# Mutating a minibinder against a Flavobacteriaceae DNA alkylation repair enzyme

The target was a DNA alkylation repair enzyme from Flavobacteriaceae, or possibly one domain of it.

Target sequence: MSNHDTIPEDLQAWVAGTLVSKTNRLQKAGVIFSNPGMVAPLFNLAFSPEKLMSYKALLILEQVAVKKPEYLLESYHAFLDQLDTITEQRAIRPLAKITELMLLQCFKKKDPLFLEWFREEDLGKLTSQCFSWLLGPNKPAAKAFAMSSLYLLGIRFPWIHTELKALIENRYAGESPAFRARARHILPRLSDS

Starting binder sequence: MSEEAEKKAHEIFIVLIKAAFGDKSILSDPEKAYKYLEEQGFDANVIKVSLDLIARWIKGAKQ

Predicted starting complex, target first:
Amino acid sequence: MSNHDTIPEDLQAWVAGTLVSKTNRLQKAGVIFSNPGMVAPLFNLAFSPEKLMSYKALLILEQVAVKKPEYLLESYHAFLDQLDTITEQRAIRPLAKITELMLLQCFKKKDPLFLEWFREEDLGKLTSQCFSWLLGPNKPAAKAFAMSSLYLLGIRFPWIHTELKALIENRYAGESPAFRARARHILPRLSDS
Amino acid sequence: MSEEAEKKAHEIFIVLIKAAFGDKSILSDPEKAYKYLEEQGFDANVIKVSLDLIARWIKGAKQ
């Protein structure tokens, strides 16, 4: 008799069946909380050439990152090695949110597990990717998450704050209301750090 | 046209961000940036246009 919390026999079919609604994504994440070994193969599906599969895998991983970001750590180095290969526009927002959440544990909450885990090479990859998301034709939420991530990274590497401040100020008038709202929150922190 | 040039300048900016982890002065020294980009194989005219665009982004264009 199968258990609702057991690993699905066909992970690809399980992910493909994911509805984008918040309720369904949270239900799927609930299975991961009971079966954290599913995180690694779920990350592999984020790199699927099938763009909808990649997007749905990342929607589930985003919900895992909201509640149990430490579950992602084991797979995150391998994930960072391939981060720039994900080009599906719908996937960039959950990617950017996951990134923000992981960096927040490290640089705002100063969680020792995350502080010891991130290497300078990893932070370099995340910095270049977040600038790419900020400059690219991405949705306002993804840009806002990238801006927050660059603020957090700049706590460790202050020169990032200098570049971020200049870029935000130059683009402010031409960007969305959501971009400007996040910028109004972050800009005072760039001047003080 | 200016869209293609701006896209290339974004690409070049990201290359310079990556290089800054080895030497952050590359972001503030145009001669260093030029030499590095030349070593990476970028065309001289593309470098000149891109660095000019990047400088405008960073310093802001007040008209």
């Amino acid at each position: 008799m199968s258990n609702h919390d057991t690993i699905p026999e066909d992970l690809q079919a399980w992910v493909a069946g994911t509805l984008v609604s918040k309720t369904n994504r949270l239900q799927k994440a609930g299975v991961i909380f009971s079966n954290p070994g599913m995180v690694a193969p779920l990350f592999n599906l984020a790199f699927s050439p099938e763009k909808l599969m990649s997007y749905k895998a990342l929607l589930i991983l985003e919900q895992v990152a909201v509640k149990k970001p430490e579950y992602l750590l084991e797979s995150y180095h391998a994930f960072l090695d391939q981060l720039d290969t994900i080009t599906e526009q719908r996937a960039i927002r959950p990617l950017a949110k996951i990134t923000e959440l992981m960096l927040l544990q490290c640089f705002k909450k100063k969680d020792p597990l995350f502080l010891e885990w991130f290497r300078e090479e990893d932070l370099g990859k995340l910095t270049s990717q977040c600038f790419s998301w900020l400059l690219g034709p991405n949705k306002p939420a993804a840009k806002a998450f990238a801006m927050s991530s660059l603020y957090l990274l700049g706590i460790r590497f202050p020169w990032i704050h200098t570049e971020l401040k200049a870029l935000i100020e130059n683009r402010y008038a031409g960007e969305s209301p959501a971009f400007r709202a996040r910028a109004r929150h972050i800009l005072p922190r760039l001047s003080d750090s | 046209m200016s869209e293609e040039a701006e896209k290339k300048a974004h690409e070049i900016f990201i290359v310079l961000i990556k290089a800054a982890f080895g030497d952050k002065s590359i972001l503030s020294d145009p001669e260093k940036a030029y030499k590095y980009l030349e070593e990476q194989g970028f065309d001289a005219n593309v470098i000149k246009v891109s660095l000019d665009l990047i400088a405008r982004w960073i310093k802001g264009a007040k008209q």

Every structure and every effect on binding described here was predicted by computation, not measured.

## 1. F13Y

Binder residue F13, in helix 1, rested against the target's F131 and L135. Changing it to tyrosine sent computed binding up sharply, and this variant became the incumbent.

Y13 kept those contacts, reached target L167 and formed a hydrogen bond with target E163. Tyrosine probably suited the spot because its ring could cover the hydrophobic patch while its hydroxyl met the neighboring carboxylate.

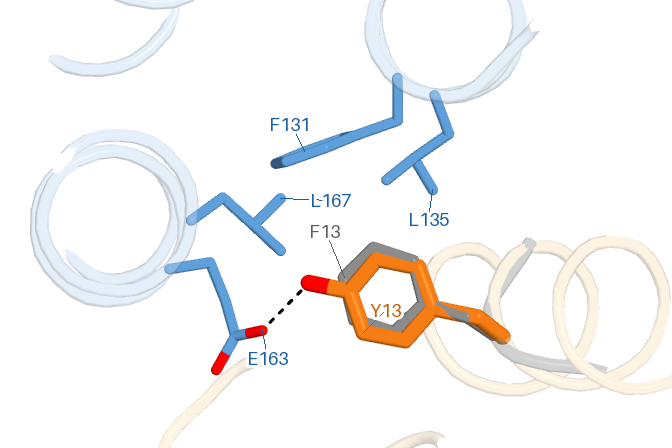
F13Y beside target F131, L135, E163 and L167, with the old side chain in gray, the new one in orange and the target's residues in blue. Dashes in these pictures mark polar contacts in a single prediction; a bond that most other predictions lack is treated as absent in the text.

## 2. Y13L

Leucine replaced the binder's Y13, which touched target F131, L135 and L167 and hydrogen-bonded to E163. The mutation was predicted to impair binding severely.

The variant could not be placed reliably on the target. Leucine is hydrophobic but shorter, with neither ring nor hydroxyl, so it presumably could not bridge the nonpolar patch and E163.

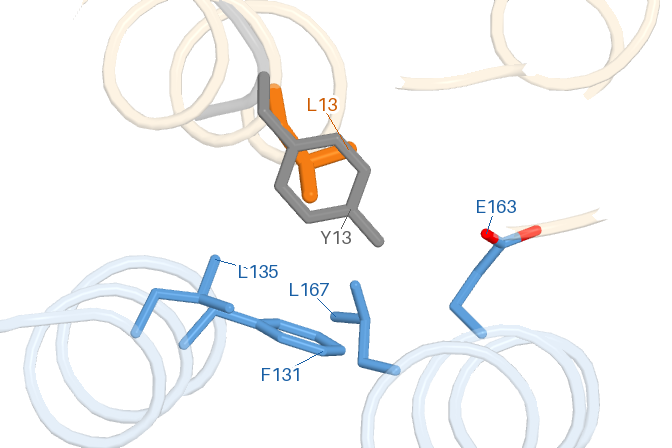
Y13L with target F131, L135, E163 and L167.

## 3. L27Y

In binder helix 2, L27 lay against target W159 and E163. With tyrosine there, computed binding fell steeply.

No trustworthy complex emerged, so the new contacts were unknown. One possibility is that a long, rigid aromatic side chain did not fit the space that leucine occupied beside W159.

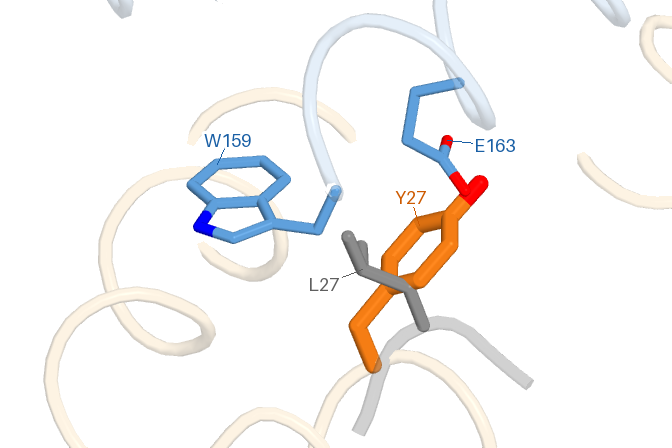
L27Y near target W159 and E163, with the variant laid onto the earlier design's pose.

## 4. I17L

The binder's I17, in helix 1, contacted the aromatic target residues F131 and W159. Swapping it for its isomer leucine was predicted to impair binding greatly.

L17 touched the same residues, but binder Y13 lost contact with target F131, and the backbone of binder R56 lost a hydrogen bond to target N170. These changes hardly explained so large an effect. Isoleucine branches closer to the backbone than leucine does, and that shape may have fitted the rings better.

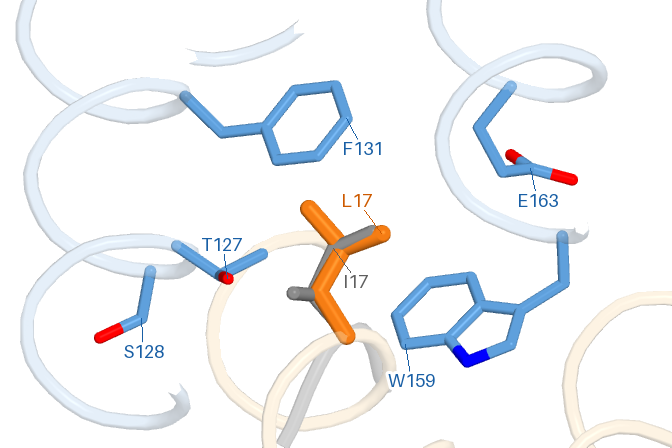
I17L with target T127, S128, F131, W159 and E163.

## 5. A20L

A20, in binder helix 1, set its methyl group against target W159. Computed binding dropped a long way when it became leucine.

The prediction gave no dependable arrangement of the two proteins. An alanine in contact with a tryptophan suggests that the helix passes very close, and a larger side chain may have held the surfaces apart.

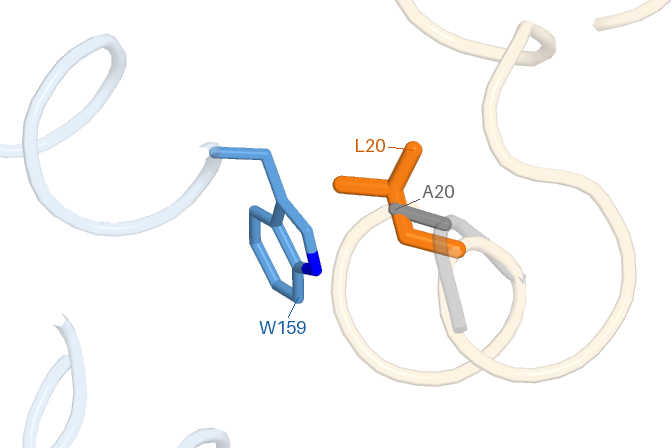
A20L next to target W159.

## 6. F21L

Leucine was tried in place of binder F21, whose ring at the end of helix 1 met target G124, T127, F157 and W159. The result was a large decrease in computed binding.

L21 still reached G124, T127 and W159 but not F157, and binder Y13 came away from target F131. A broad, flat ring probably filled this site, including its aromatic edge at F157, in a way leucine could not.

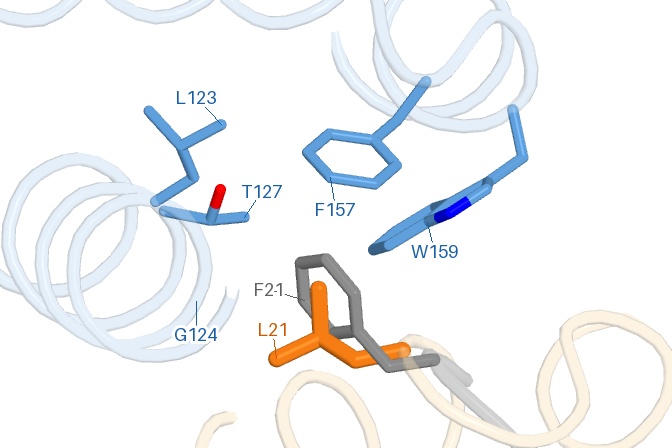
F21L among target L123, G124, T127, F157 and W159.

## 7. Y13I

This variant put isoleucine at binder position 13, where tyrosine had its hydrogen bond to target E163 and its contacts with F131, L135 and L167. Computed binding went down drastically.

As with leucine, the binder's placement was uncertain. The two aliphatic substitutions together suggested that hydrophobicity alone was not enough here, and that the ring, the hydroxyl or both mattered.

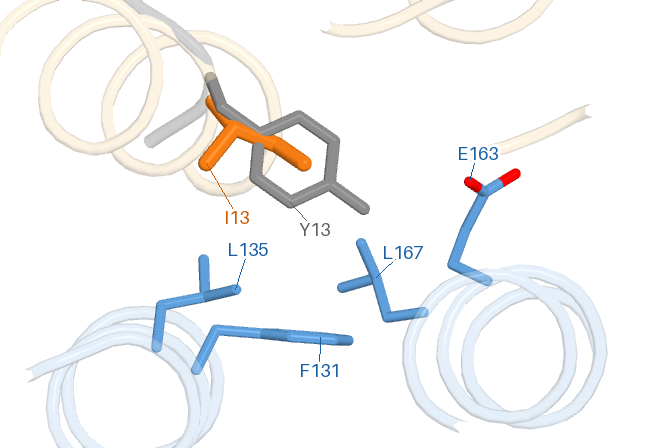
Y13I with target F131, L135, E163 and L167.

## 8. I14L

Binder I14, in helix 1, sat against target F131 and S132. Replacing it with leucine left computed binding essentially unchanged, so the incumbent stayed.

L14 kept the same partners. A backbone hydrogen bond to target N170 moved from binder R56 to I58, and binder K59 came into contact with target E163. Position 14 seemed less particular about branching than position 17, where the identical swap had been costly.

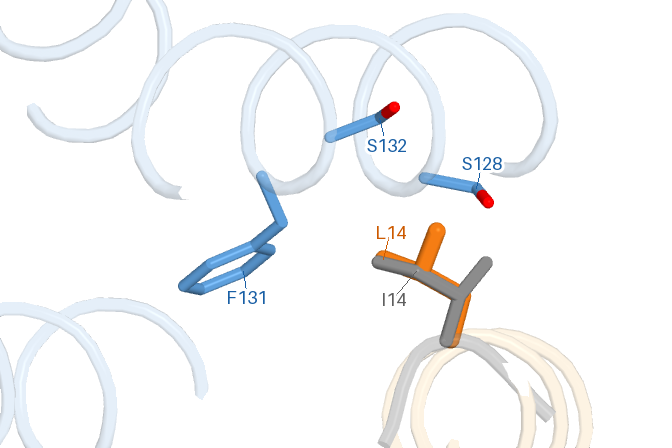
I14L with target S128, F131 and S132.

## 9. K62D

K62, in the binder's C-terminal tail, had no persistent contact with the target. Reversing its charge with aspartate made no appreciable difference to computed binding, and the mutation was not kept.

D62 also stayed clear of the target, which probably explained the indifference. The hydrogen bond to target N170 again shifted from binder R56 to I58, and binder Y13 lost its contact with target F131. Those details could evidently change at little predicted cost, so they were weak explanations for the earlier declines.

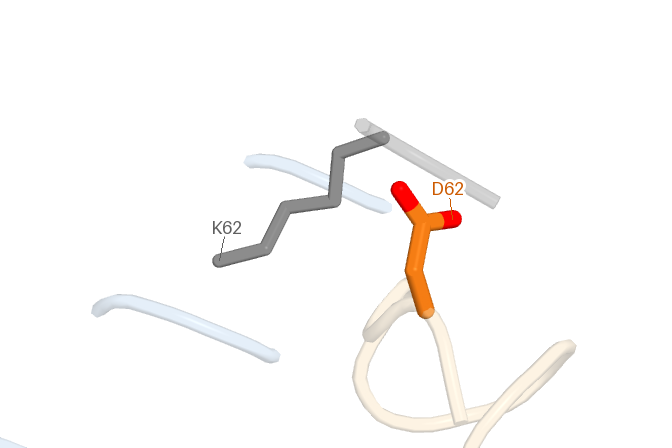
K62D, with the old binder laid onto the new pose and no target residue close enough to be drawn.

## 10. L27A

The binder's L27, in contact with target W159 and E163, was trimmed to alanine. This was predicted to impair binding, though less than tyrosine had.

A27 still touched E163 but no longer reached W159. Elsewhere, binder F21 picked up target L123, and binder R56 lost its backbone hydrogen bond to target N170. With both a larger and a smaller residue faring worse, the site appeared to favor a medium-sized hydrophobic side chain.

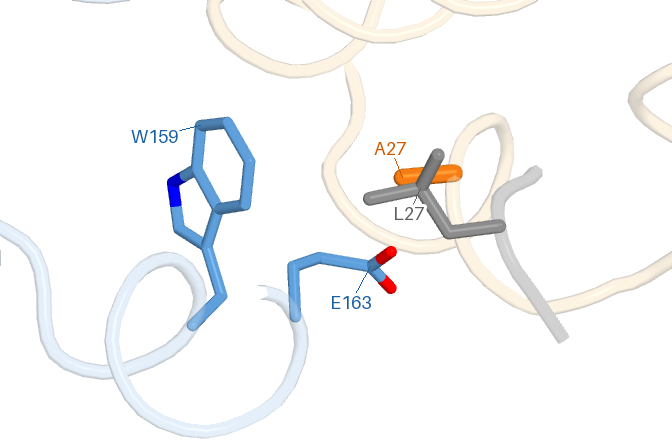
L27A with target W159 and E163.

## 11. F21T

Threonine took the place of binder F21 and its contacts with target G124, T127, F157 and W159. Computed binding went down, although not as far as with leucine.

T21 touched L123, G124 and W159, giving up T127 and F157. Binder I14 gained target S128, and binder I17 gained target T127. Both substitutions at position 21 lost F157, which supported a role for the ring. The added helix 1 contacts may have softened the loss here, but that was uncertain.

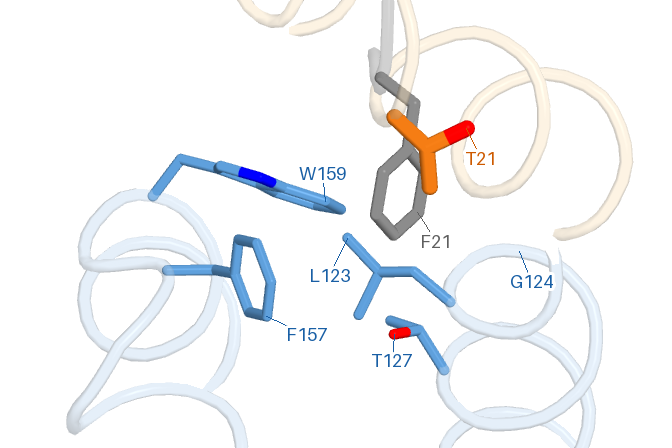
F21T among target L123, G124, T127, F157 and W159.

## 12. K24P

Near the start of binder helix 2, K24 leaned on target W159. Mutating it to proline was predicted to improve binding, and the variant became the new incumbent, carrying Y13 and P24.

P24 also contacted W159. Binder Y13 now nestled against target E163 as well as hydrogen-bonding to it, and the backbone of binder G60 gained a hydrogen bond to target N170. Proline often fits the first turn of a helix, and its ring can stack favorably on tryptophan. Either a stiffer backbone or a better fit to W159 could have produced the gain.

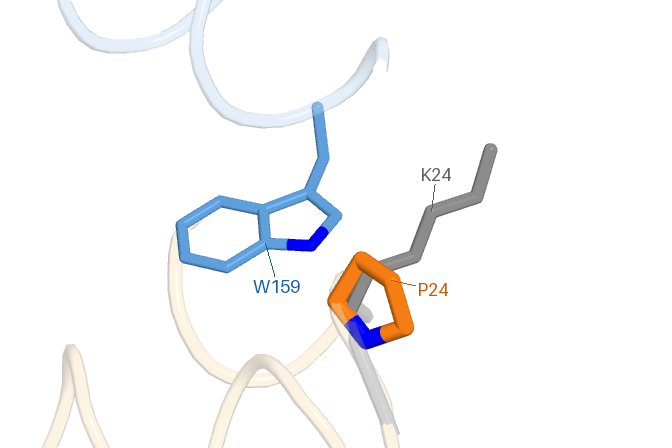
K24P next to target W159.

## 13. I58G

I58, in binder helix 4, covered target A166 and L167. When glycine replaced it, computed binding declined relative to the new incumbent.

G58 only grazed A166, and the backbone hydrogen bond from binder G60 to target N170 disappeared. Removing the side chain took away hydrophobic contact, and glycine's flexibility may also have loosened the stretch of backbone facing N170.

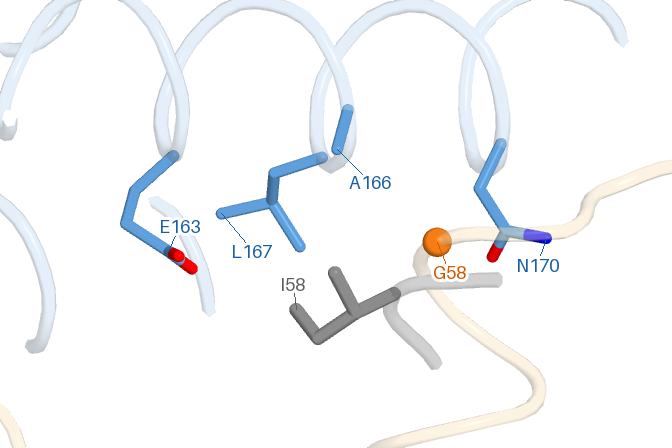
I58G with target E163, A166, L167 and N170.

## 14. Y13F

Binder Y13, now touching target F131, L135 and E163 and hydrogen-bonding to the last of these, was returned to phenylalanine. Removing just the hydroxyl was predicted to impair binding.

F13 kept F131 and L135 but lost E163, which formed a salt bridge with binder K59 instead. Binder W57 lost target L135, and binder G60 lost its hydrogen bond to target N170. The salt bridge evidently did not compensate. Across the variants at position 13, the ring seemed to provide the basic fit and the hydroxyl a further gain.

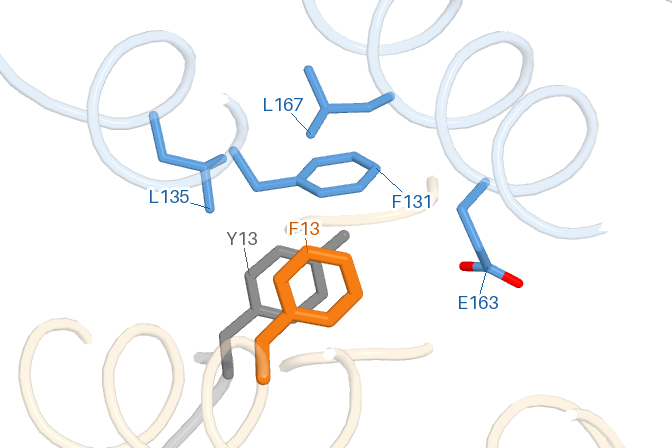
Y13F with target F131, L135, E163 and L167.

## 15. I14Q

Glutamine was substituted for binder I14, the neighbor of target F131 and S132. Computed binding plunged.

Q14 touched target S128 instead, and binder I17 gained target T127 and S128. Meanwhile binder H10 lost its hydrogen bond and other contact with target S132, and binder Y13 no longer sat as snugly against target E163. Since leucine had been tolerated, the likely problem was putting a polar amide where F131 favored a hydrocarbon partner.

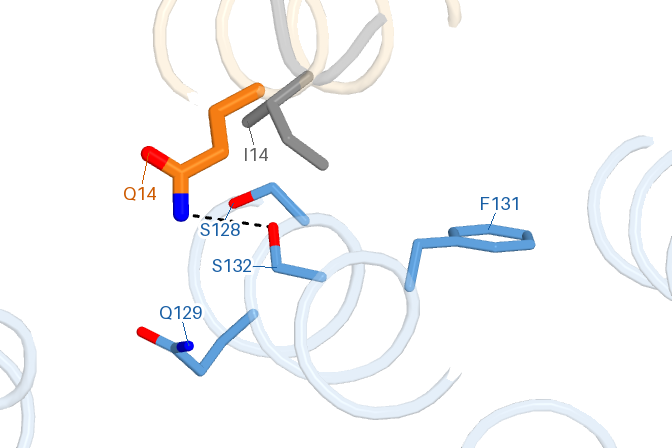
I14Q with target S128, Q129, F131 and S132.

## 16. W57Q

In binder helix 4, W57 contacted target L135 and hydrogen-bonded through its backbone to target N170. Computed binding held about steady with glutamine there, and the incumbent was retained.

Q57 lost L135 but kept the hydrogen bond, which did not need a tryptophan side chain. Binder I58 added a backbone hydrogen bond to N170, and binder I14 and I17 reached target S128. The indole was therefore either dispensable or offset by these gains. Binder H10 and Y13 lost the same contacts as in I14Q, which pointed to position 14 itself as the cause of that variant's decline.

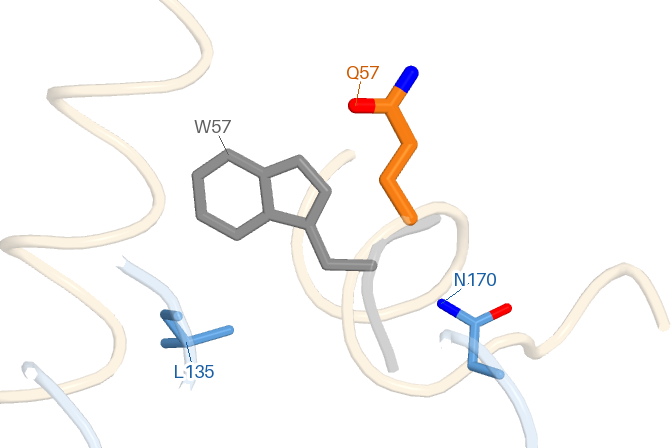
W57Q with target L135 and N170.

## 17. A20D

Aspartate replaced binder A20, the small residue facing target W159. The predicted effect was a severe impairment of binding.

No credible binding geometry was found. Aspartate is larger than alanine, and burying its charge against an indole ring would be expensive. As hydrophobic leucine also fared very badly, lack of room was the simplest shared explanation, with charge a possible extra penalty.

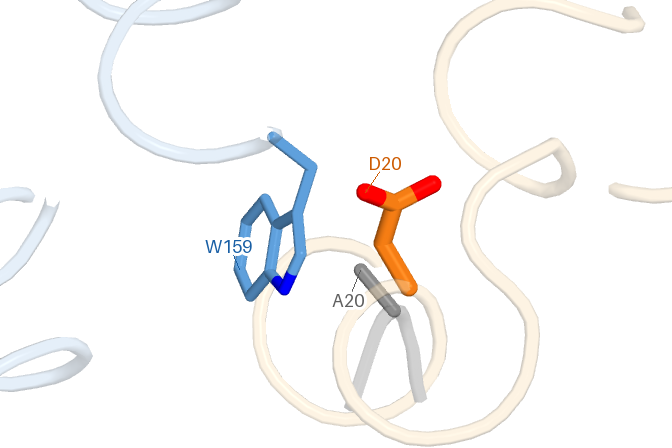
A20D near target W159, with the variant laid onto the earlier design's pose.

## The best design and what the target wants

The best design was variant 12, combining F13Y and K24P. Its computed binding was far above that of the start, and its interface was predicted with confidence.

Final binder sequence: MSEEAEKKAHEIYIVLIKAAFGDPSILSDPEKAYKYLEEQGFDANVIKVSLDLIARWIKGAKQ

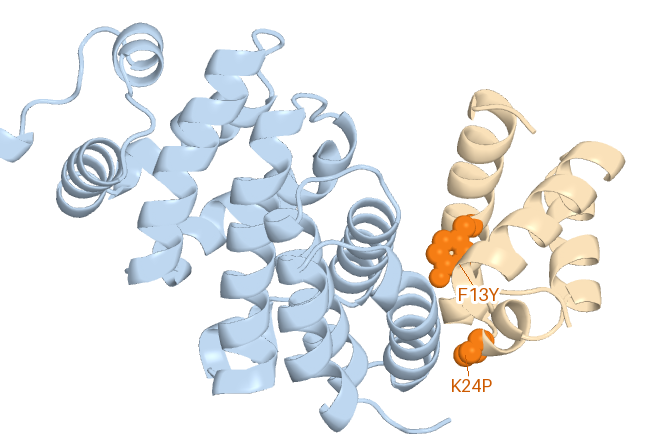
The whole final complex, with the target in pale blue, the binder in pale orange and the side chains that differ from the start as orange spheres.

The predictions favored a closely fitted, largely hydrophobic surface over the target's F131 and W159. On binder helix 1, they favored tyrosine at 13, with its ring on target F131 and L135 and its hydroxyl at E163. Position 14 accepted isoleucine or leucine, whereas 17 preferred isoleucine. Position 20 did best with small alanine, and 21 with a phenylalanine reaching target F157.

On binder helix 2, proline at 24 and leucine at 27 were the preferred partners for target W159. On helix 4, isoleucine at 58 supplied hydrophobic contact with target A166 and L167, while the nearby binder backbone hydrogen-bonded to target N170. Binder positions 57 and 62 each tolerated the substitution tried.

In the binder, the predictions argued against aliphatic residues at 13, a polar amide at 14, leucine at 17, added bulk or charge at 20, loss of the ring at 21, a much larger or smaller side chain at 27, and glycine at 58.